Designing a minibinder against a Bacteroidota thioesterase

Target thioesterase: MEKVKIILPANSPDFECIIPVRVGDINYGGHVGNDSMVSFLHEARVQFLASMGYTEFDIEGIGLIQADLMVRYKNEAFLADNLSCKIFFTNFSSRSFDMLCQISTQRDGQIIIIAEAKTGLVCYDYKTKSIAHLPEKFKTRFSKN

Starting binder: MTAKEAAEIWKERAKVISISEVKSLDPDSDDVIIIEFEAAGHRFRIDAYIDGGDIVIRYRFLDIPEEFI

Modelled complex:
């Protein structure tokens, strides 16, 4: 079984946001639960899409389905943390792309990496109920030049 | 969605199909625990392991062909 590594690009992220940790995010062990981290990744994705006038159901007329999510949990997050989320859209194909995310916080003047994730997103036409072609207008927003 | 909310959904709507273990050939990585389950008419897979001291969890929606991932 091949274990995939998450390699973040060296360039500036395509989007950044801050998500505060709430009491409801804390599990019995006194830290942010692994399920809450998945919810933060989803929230950040929705915020990024919205910043471009999109939703998960409409990126230039086509929707998205999450087909894959890999999370590497590096350090625990706590109630006092504000989570910085840096997002990169990458690995574009004819029907899919990846979202890379790094979640971090600042503690005692140091940046602590909490988690890194890769989300596999597949274009889906909800009217025809089939995998769809990635809109070129969407793809060209993320060209490397 | 909280872990408690997810657990309640899984308890009522999910069916575990298999739990297995795949031996790692990488000495720096643990063996992989694989859980395959069905929920709401769809197939899912979770892979869990430790790699370089980090916990890694992969969630896969199996209705999407692997070639698109």
């Amino acid at each position: 079984m091949e274990k995939v590594k998450i390699i973040l690009p060296a360039n500036s992220p395509d989007f950044e946001c801050i998500i505060p940790v709430r009491v409801g995010d804390i599990n019995y062990g006194g830290h942010v639960g692994n399920d809450s981290m998945v919810s933060f990744l989803h929230e950040a994705r929705v915020q990024f899409l919205a910043s471009m006038g999109y939703t998960e159901f409409d990126i230039e007329g086509i929707g998205l389905i999450q087909a894959d999510l890999m999370v590497r949990y590096k350090n625990e997050a706590f109630l006092a943390d504000n989570l910085s989320c840096k997002i990169f859209f990458t690995n574009f194909s004819s029907r899919s792309f990846d979202m890379l995310c790094q979640i971090s916080t600042q503690r005692d003047g140091q940046i602590i990496i909490i988690a890194e994730a890769k989300t596999g997103l597949v274009c889906y036409d909800y009217k025809t109920k089939s995998i769809a072609h990635l809109p070129e207008k969407f793809k060209t927003r993320f060209s490397k030049n | 969605m909280t872990a408690k909310e997810a657990a309640e959904i899984w308890k009522e709507r999910a069916k575990v199909i298999s739990i297995s273990e795949v031996k790692s050939l990488d000495p720096d990585s643990d063996d992989v625990i694989i859980i395959e389950f069905e929920a709401a008419g769809h197939r899912f897979r979770i892979d869990a392991y430790i790699d370089g001291g980090d916990i890694v969890i992969r969630y896969r929606f199996l209705d999407i062909p692997e070639e698109f991932i």

Every structure and binding outcome described here is a computational prediction, not a measurement.

The binder's Ser24, in its second helix, only grazes target Lys3. Is the Ser24Glu variant predicted to retain less affinity than the starting design, the first incumbent?

Result: No, it retains about the same, and the incumbent stays. Glu24 finds no steady partner, which suggests this position contributes little.

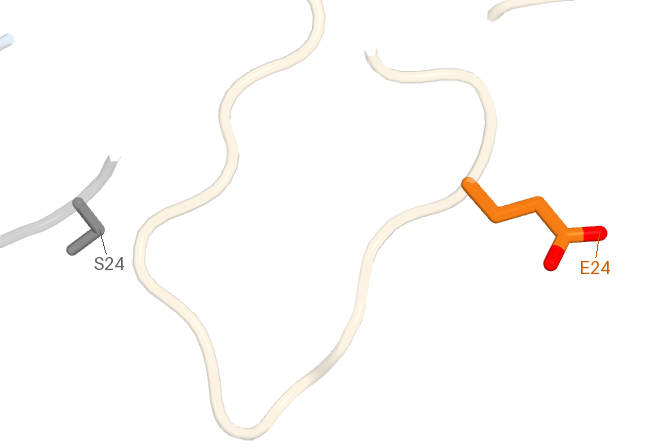
Ser24Glu, with the old binder overlaid on the new pose, shows the old side chain in gray and the new in orange; target residues, blue in close-ups, are too distant to appear. In every panel, a dashed line is a polar contact in that particular model; a bond that most other predictions lack is treated as absent in the text.

The backbone of binder loop residue Asp30 hydrogen-bonds to target Lys3. On the binder's third strand, Arg60 grazes target Ala67 and Asp68, while Phe61 rests against target Ile65 and Ala67. Describe the change in predicted affinity resulting from Asp30Ser/Arg60Glu/Phe61Lys.

Result: Predicted affinity falls sharply. Lys61 keeps the backbone bond to target Ala67 but loses the ring's packing, and Glu60 lies against target Asp68. Like-charge repulsion and lost nonpolar contact may both contribute.

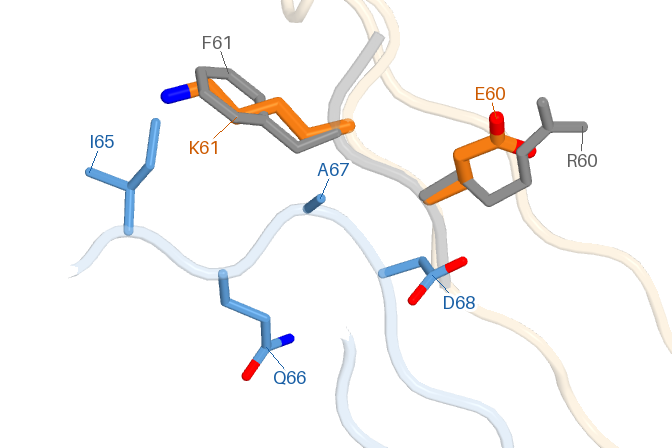
Phe61Lys and Arg60Glu beside target Ile65, Gln66, Ala67 and Asp68.

The binder's Ala3 has no steady contact, Arg45 brushes target Met1, and Phe61 covers target Ile65 and Ala67. Evaluate the effect of Ala3Pro/Arg45Gln/Phe61Arg on predicted affinity.

Result: Predicted affinity decreases. Pro3 and Gln45 make no steady contact, and Arg61 keeps only the backbone bond. A charged residue probably suits this nonpolar patch poorly, though neither mutation at 61 is tested alone.

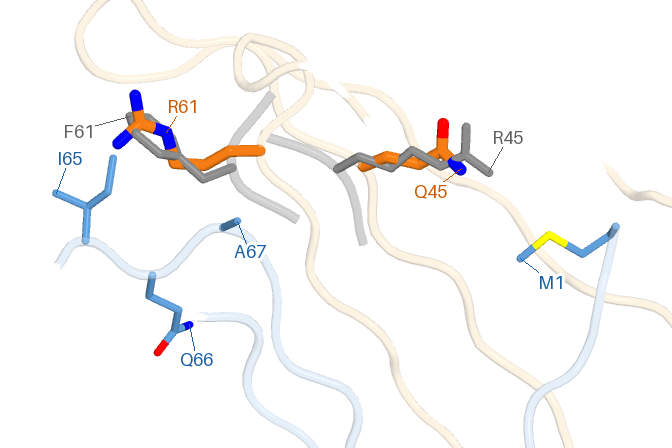
Phe61Arg and Arg45Gln with target Met1, Ile65, Gln66 and Ala67.

Binder residues Ser29 and Tyr49 touch target Lys3, and third-strand Ile55 pairs with and leans on target Tyr73. Is Ser29Ala/Tyr49Leu/Ile55Met predicted to retain less affinity than the incumbent?

Result: No, it retains about the same and is not kept. Met55 preserves both interactions with target Tyr73. Ala29 and Leu49 let go of target Lys3, so that contact appears dispensable.

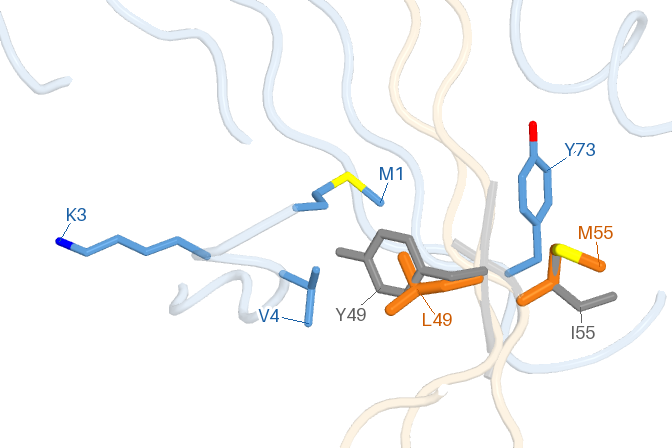
Ile55Met and Tyr49Leu with target Met1, Lys3, Val4 and Tyr73.

Trp10, in the binder's first helix, has no steady contact, while loop residue Val32 touches target Met1. Describe the change in predicted affinity resulting from Trp10Arg/Val32Glu.

Result: Predicted affinity falls. Glu32 still touches target Met1 and Arg10 finds no partner. Some binder contacts with target Lys3 and Tyr73 fade, but they also fade harmlessly with Ser24Glu, leaving the decline unexplained.

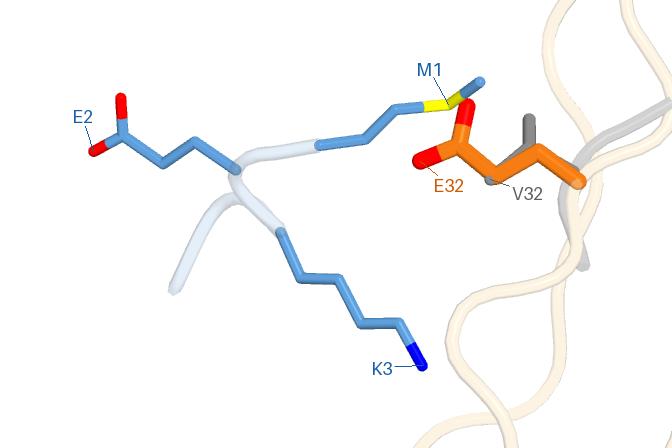
Val32Glu near target Met1, Glu2 and Lys3.

The binder's Met1 has no steady contact, its second-strand Asp47 touches target Met1, and its third-strand Arg58 forms a salt bridge with target Asp68 while lying against target Met70. Evaluate the effect of Met1Arg/Asp47Val/Arg58Tyr on predicted affinity.

Result: Predicted affinity decreases. Arg1 stays free and Val47 still touches target Met1. Tyr58 trades the salt bridge for a hydrogen bond and spreads over target Asp68, Leu69 and Met70. No single culprit stands out.

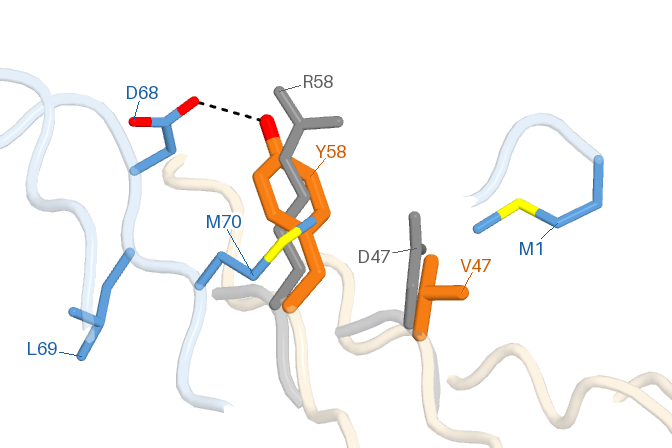
Arg58Tyr and Asp47Val with target Met1, Asp68, Leu69 and Met70.

The incumbent's Arg58 spans target Asp68 and Met70. Is Arg58Tyr alone predicted to retain less affinity?

Result: No, it retains about the same, and the incumbent stays. Tyrosine's hydrogen bond and broader packing seem to make up for the salt bridge. The previous decline therefore probably involves Met1Arg or Asp47Val.

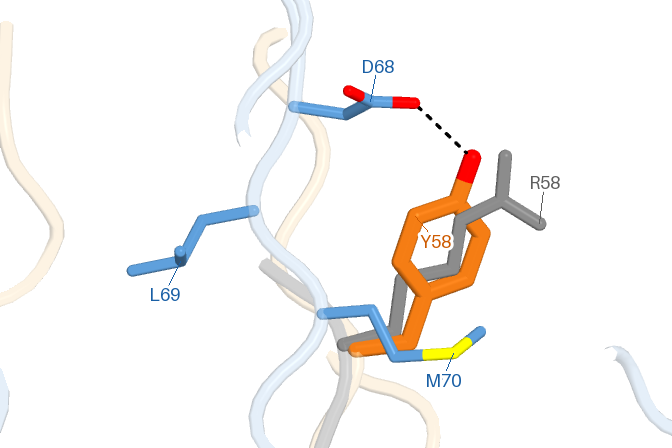
Arg58Tyr against target Asp68, Leu69 and Met70.

Next to binder Arg58 and its salt bridge, Tyr59 sits against target Val38 and Leu69. Phe68, in the binder's tail, touches target Arg95 and Ile131. Describe the change in predicted affinity resulting from Arg58Tyr/Tyr59Met/Phe68Glu.

Result: Predicted affinity holds steady, so nothing is kept. Tyr58 behaves as before, and Met59 retains only the backbone pairing with target Leu69. Glu68 forms a salt bridge with target Arg95, perhaps offsetting the lost packing.

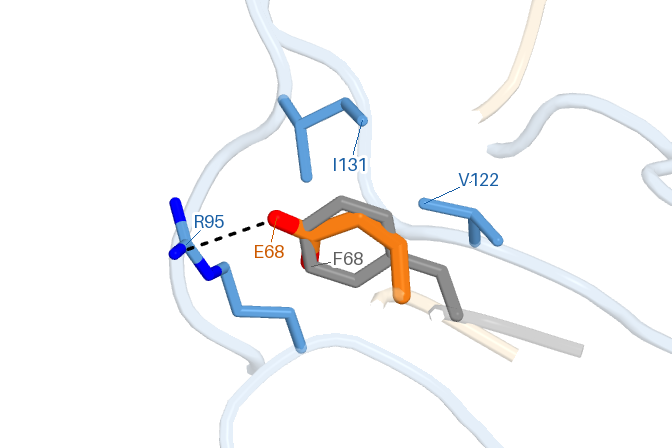
Phe68Glu with target Arg95, Val122 and Ile131.

Binder Val32 touches target Met1, third-strand Val56 meets target Met70 and Arg72, and terminal Ile69 meets target Ala67 and Asp68. Evaluate the effect of Val32Glu/Val56Leu/Ile69Leu on predicted affinity.

Result: Predicted affinity decreases, although all three keep their partners, so contacts offer little explanation. Leucine generally favors strands less than valine does, which might matter at 56.

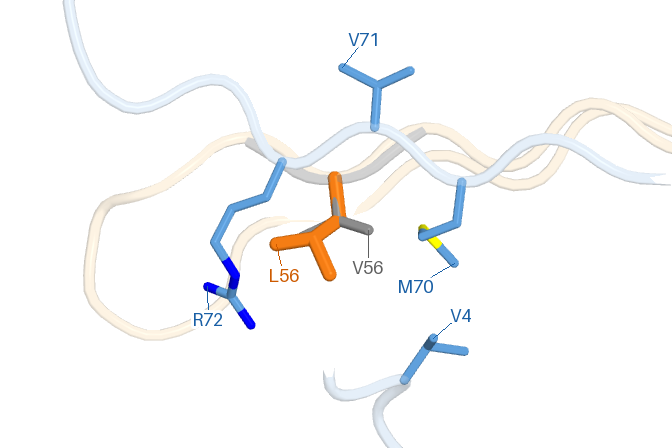
Val56Leu beside target Val4, Met70, Val71 and Arg72.

The binder's Met1 makes no lasting contact with the target. Is Met1Gln predicted to retain less affinity than the incumbent?

Result: No, it retains about the same and is not adopted. Gln1 also stays clear of the interface, consistent with the lack of change.

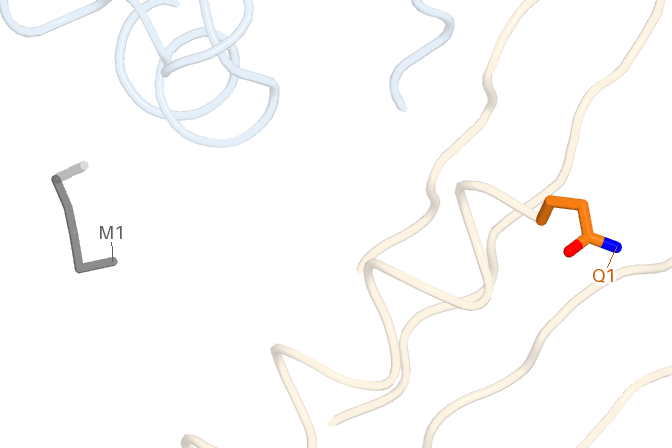
Met1Gln, with the old binder overlaid on the new pose and no target residue close enough to draw.

Neither binder Ser18, in a loop, nor Ile19, in the second helix, steadily touches the target. Describe the change in predicted affinity resulting from Ser18Asp/Ile19Leu.

Result: Predicted affinity rises, and this variant becomes the incumbent. Leu19 settles against target Asn34, while Asp18 stays free. The binder's first helix also engages, with Lys4 meeting target His42 and Trp10 meeting target Gln66 and Asp68. The pair may help by repositioning that helix, though their roles cannot be separated.

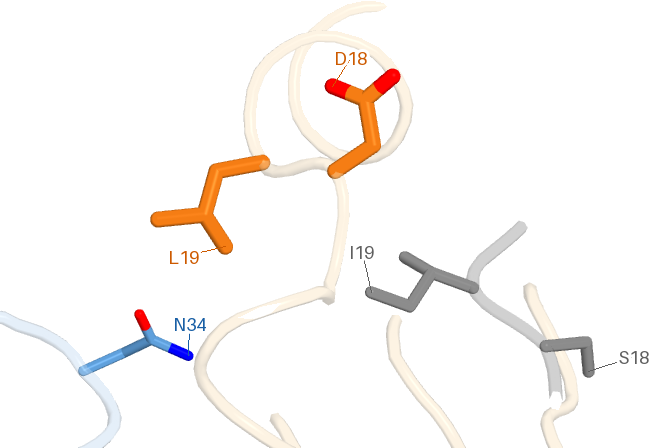
Ile19Leu and Ser18Asp with target Asn34, the old binder overlaid on the new pose.

In the binder's first helix, Ala3 now touches target Ile65 and Ala6 has no steady partner; loop residue Val32 touches target Met1. Evaluate the effect of Ala3Pro/Ala6Val/Val32Glu on predicted affinity.

Result: Predicted affinity increases, and all three mutations join the incumbent. Pro3 nestles against target Glu56, Leu64 and Ile65, Val6 brushes target Gln66, and Glu32 leaves target Met1. Binder Trp10 also reaches target Ala67. A better-seated first helix is a plausible cause.

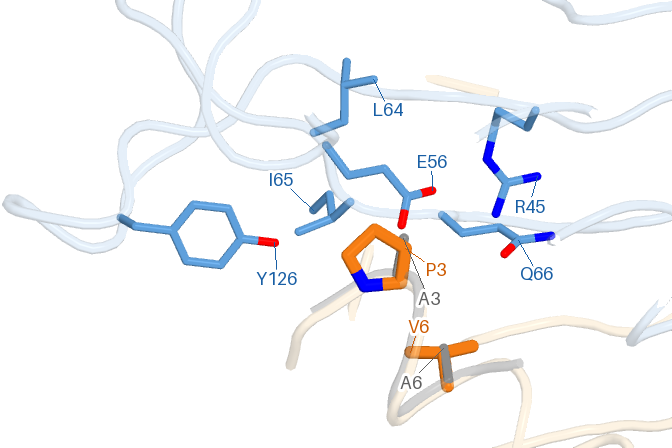
Ala3Pro and Ala6Val with target Glu56, Leu64, Ile65, Gln66 and Tyr126.

Binder Trp10 now lies along the target strand from Gln66 to Leu69. Is Trp10Arg predicted to retain less affinity than the incumbent?

Result: Yes, it retains less. Arg10 leaves that strand for a salt bridge with target Asp35 and a hydrogen bond to target Ser39, and binder Pro3 loses target Leu64 and Ile65. The broad ring probably holds the helix in position, a role that could also explain the earlier decline with Arg10.

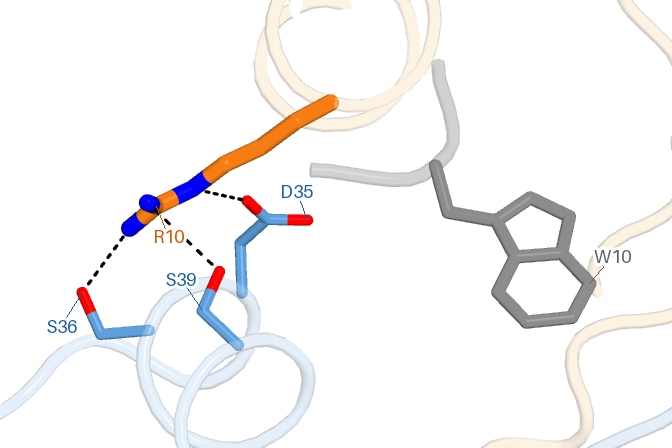
Trp10Arg with target Asp35, Ser36 and Ser39, the old binder overlaid on the new pose.

Arg13, also in the binder's first helix, has no steady target contact. Describe the change in predicted affinity resulting from Arg13Ile.

Result: Predicted affinity holds steady, and the incumbent stays. Contacts shift at the start of the helix, but Ile13 finds no partner, so its hydrophobic surface apparently goes unused.

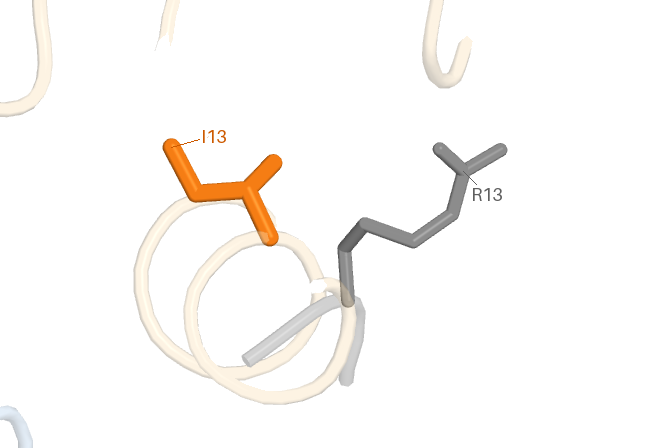
Arg13Ile, with no target residue close enough to draw.

Binder Pro3 rests against target Glu56, Leu64 and Ile65. Evaluate the effect of Pro3Ala on predicted affinity.

Result: Predicted affinity increases, giving a new incumbent. Ala3 keeps target Glu56 and makes backbone hydrogen bonds to target Gln66 and Tyr126. Binder Thr2 reaches target Tyr126, and Val6 settles onto target Ile65 and Gln66. Alanine has the backbone NH that proline lacks, which probably helps. The earlier gain thus seems to owe more to Ala6Val or Val32Glu than to proline.

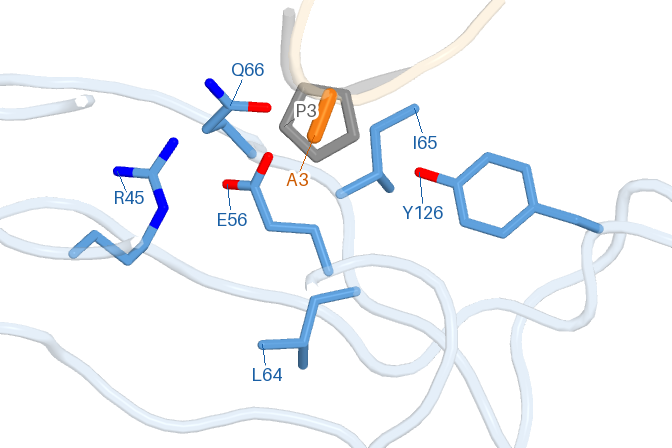
Pro3Ala with target Glu56, Leu64, Ile65, Gln66 and Tyr126.

Binder Leu19 touches target Asn34, while Tyr59 lies against target Val38 and Leu69 and hydrogen-bonds to target Tyr73. Is Leu19Ser/Tyr59Gln predicted to retain less affinity than the incumbent?

Result: Yes, it retains far less. Ser19 hydrogen-bonds to target Asn34, Gln59 keeps only its backbone pairing, and binder Val6 and Ala14 lose their target contacts. Met59 lost the same packing in a variant that held steady, so the cause may be glutamine's polarity, the loss of Leu19, or both.

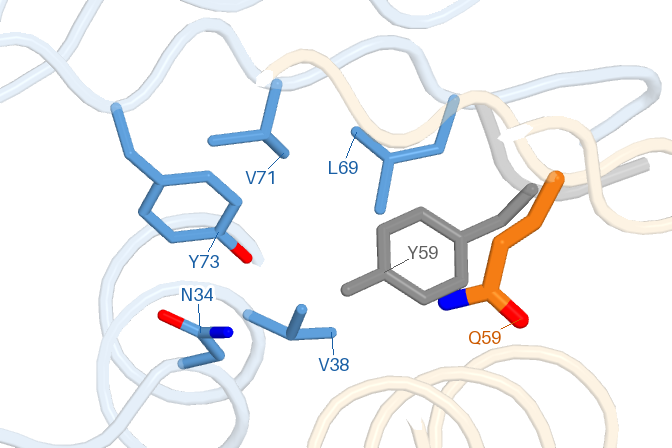
Tyr59Gln with target Asn34, Val38, Leu69, Val71 and Tyr73.

Binder Val56 meets target Met70 and Arg72, and tail residues Ile64 and Ile69 both touch target Ala67. Describe the change in predicted affinity resulting from Val56Leu/Ile64Tyr/Ile69Phe.

Result: Predicted affinity falls. Leu56 keeps its partners, Tyr64 moves to target Ile65 and Ile131, and Phe69 adds target Ser96 and Val122. However, binder Ala3 loses target Glu56 and Tyr126, and Val6 loses target Ile65. The larger rings may crowd the helix, though Leu56, present in an earlier decline, is also suspect.

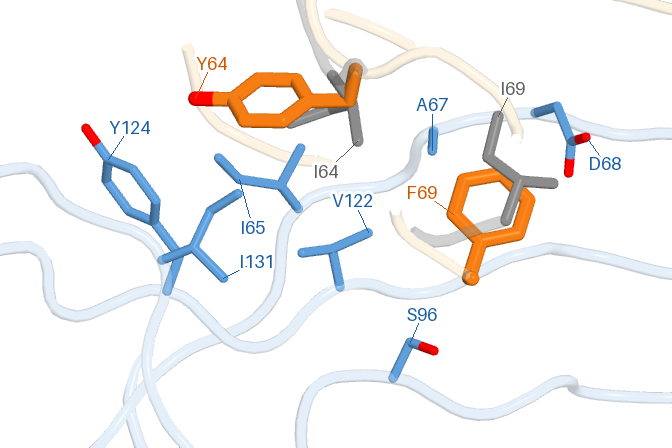
Ile64Tyr and Ile69Phe with target Ile65, Ala67, Ser96, Val122 and Ile131.

The best design is the incumbent produced by Pro3Ala. It differs from the start by Ala6Val/Ser18Asp/Ile19Leu/Val32Glu and has a confidently modelled interface, with far better predicted binding.

Final binder: MTAKEVAEIWKERAKVIDLSEVKSLDPDSDDEIIIEFEAAGHRFRIDAYIDGGDIVIRYRFLDIPEEFI

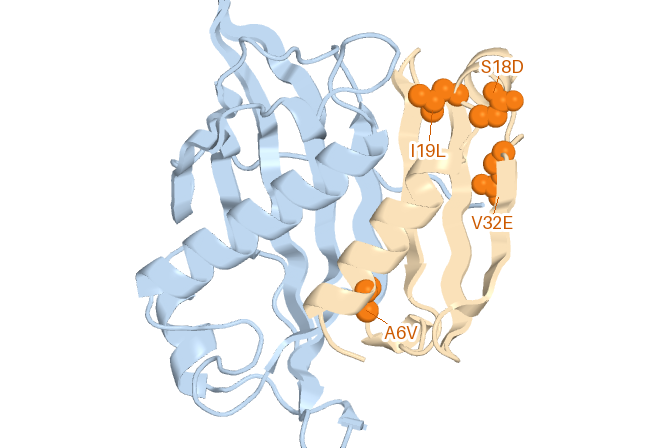
The final complex, with the target pale blue, the binder pale orange and side chains that differ from the start as orange spheres.

The predictions favor a binder whose strand, residues 55 to 61, pairs backbone to backbone with target Tyr73, Val71, Leu69 and Ala67. The favored side chains are nonpolar at 55, valine at 56, arginine or tyrosine at 58 facing target Asp68, and aromatic at 59 and 61, with methionine tolerated at 59 in one combination. Nearby, binder Asp51 and Asp54 complement target Arg72 and Lys74.

The predicted gains accompany the first helix joining this interface. They favor alanine at 3 for its backbone bonds, valine at 6 against target Ile65 and Gln66, and tryptophan at 10 along the target strand, with Asp18 and Leu19 just beyond the helix and the leucine meeting target Asn34.

The predictions argue most directly against proline at 3 and arginine at 10. Less certainly, because these were tested only in combinations, they disfavor positive charge at 61, glutamate at 60, polar replacements at 19 and 59, leucine at 56, and large rings at 64 and 69.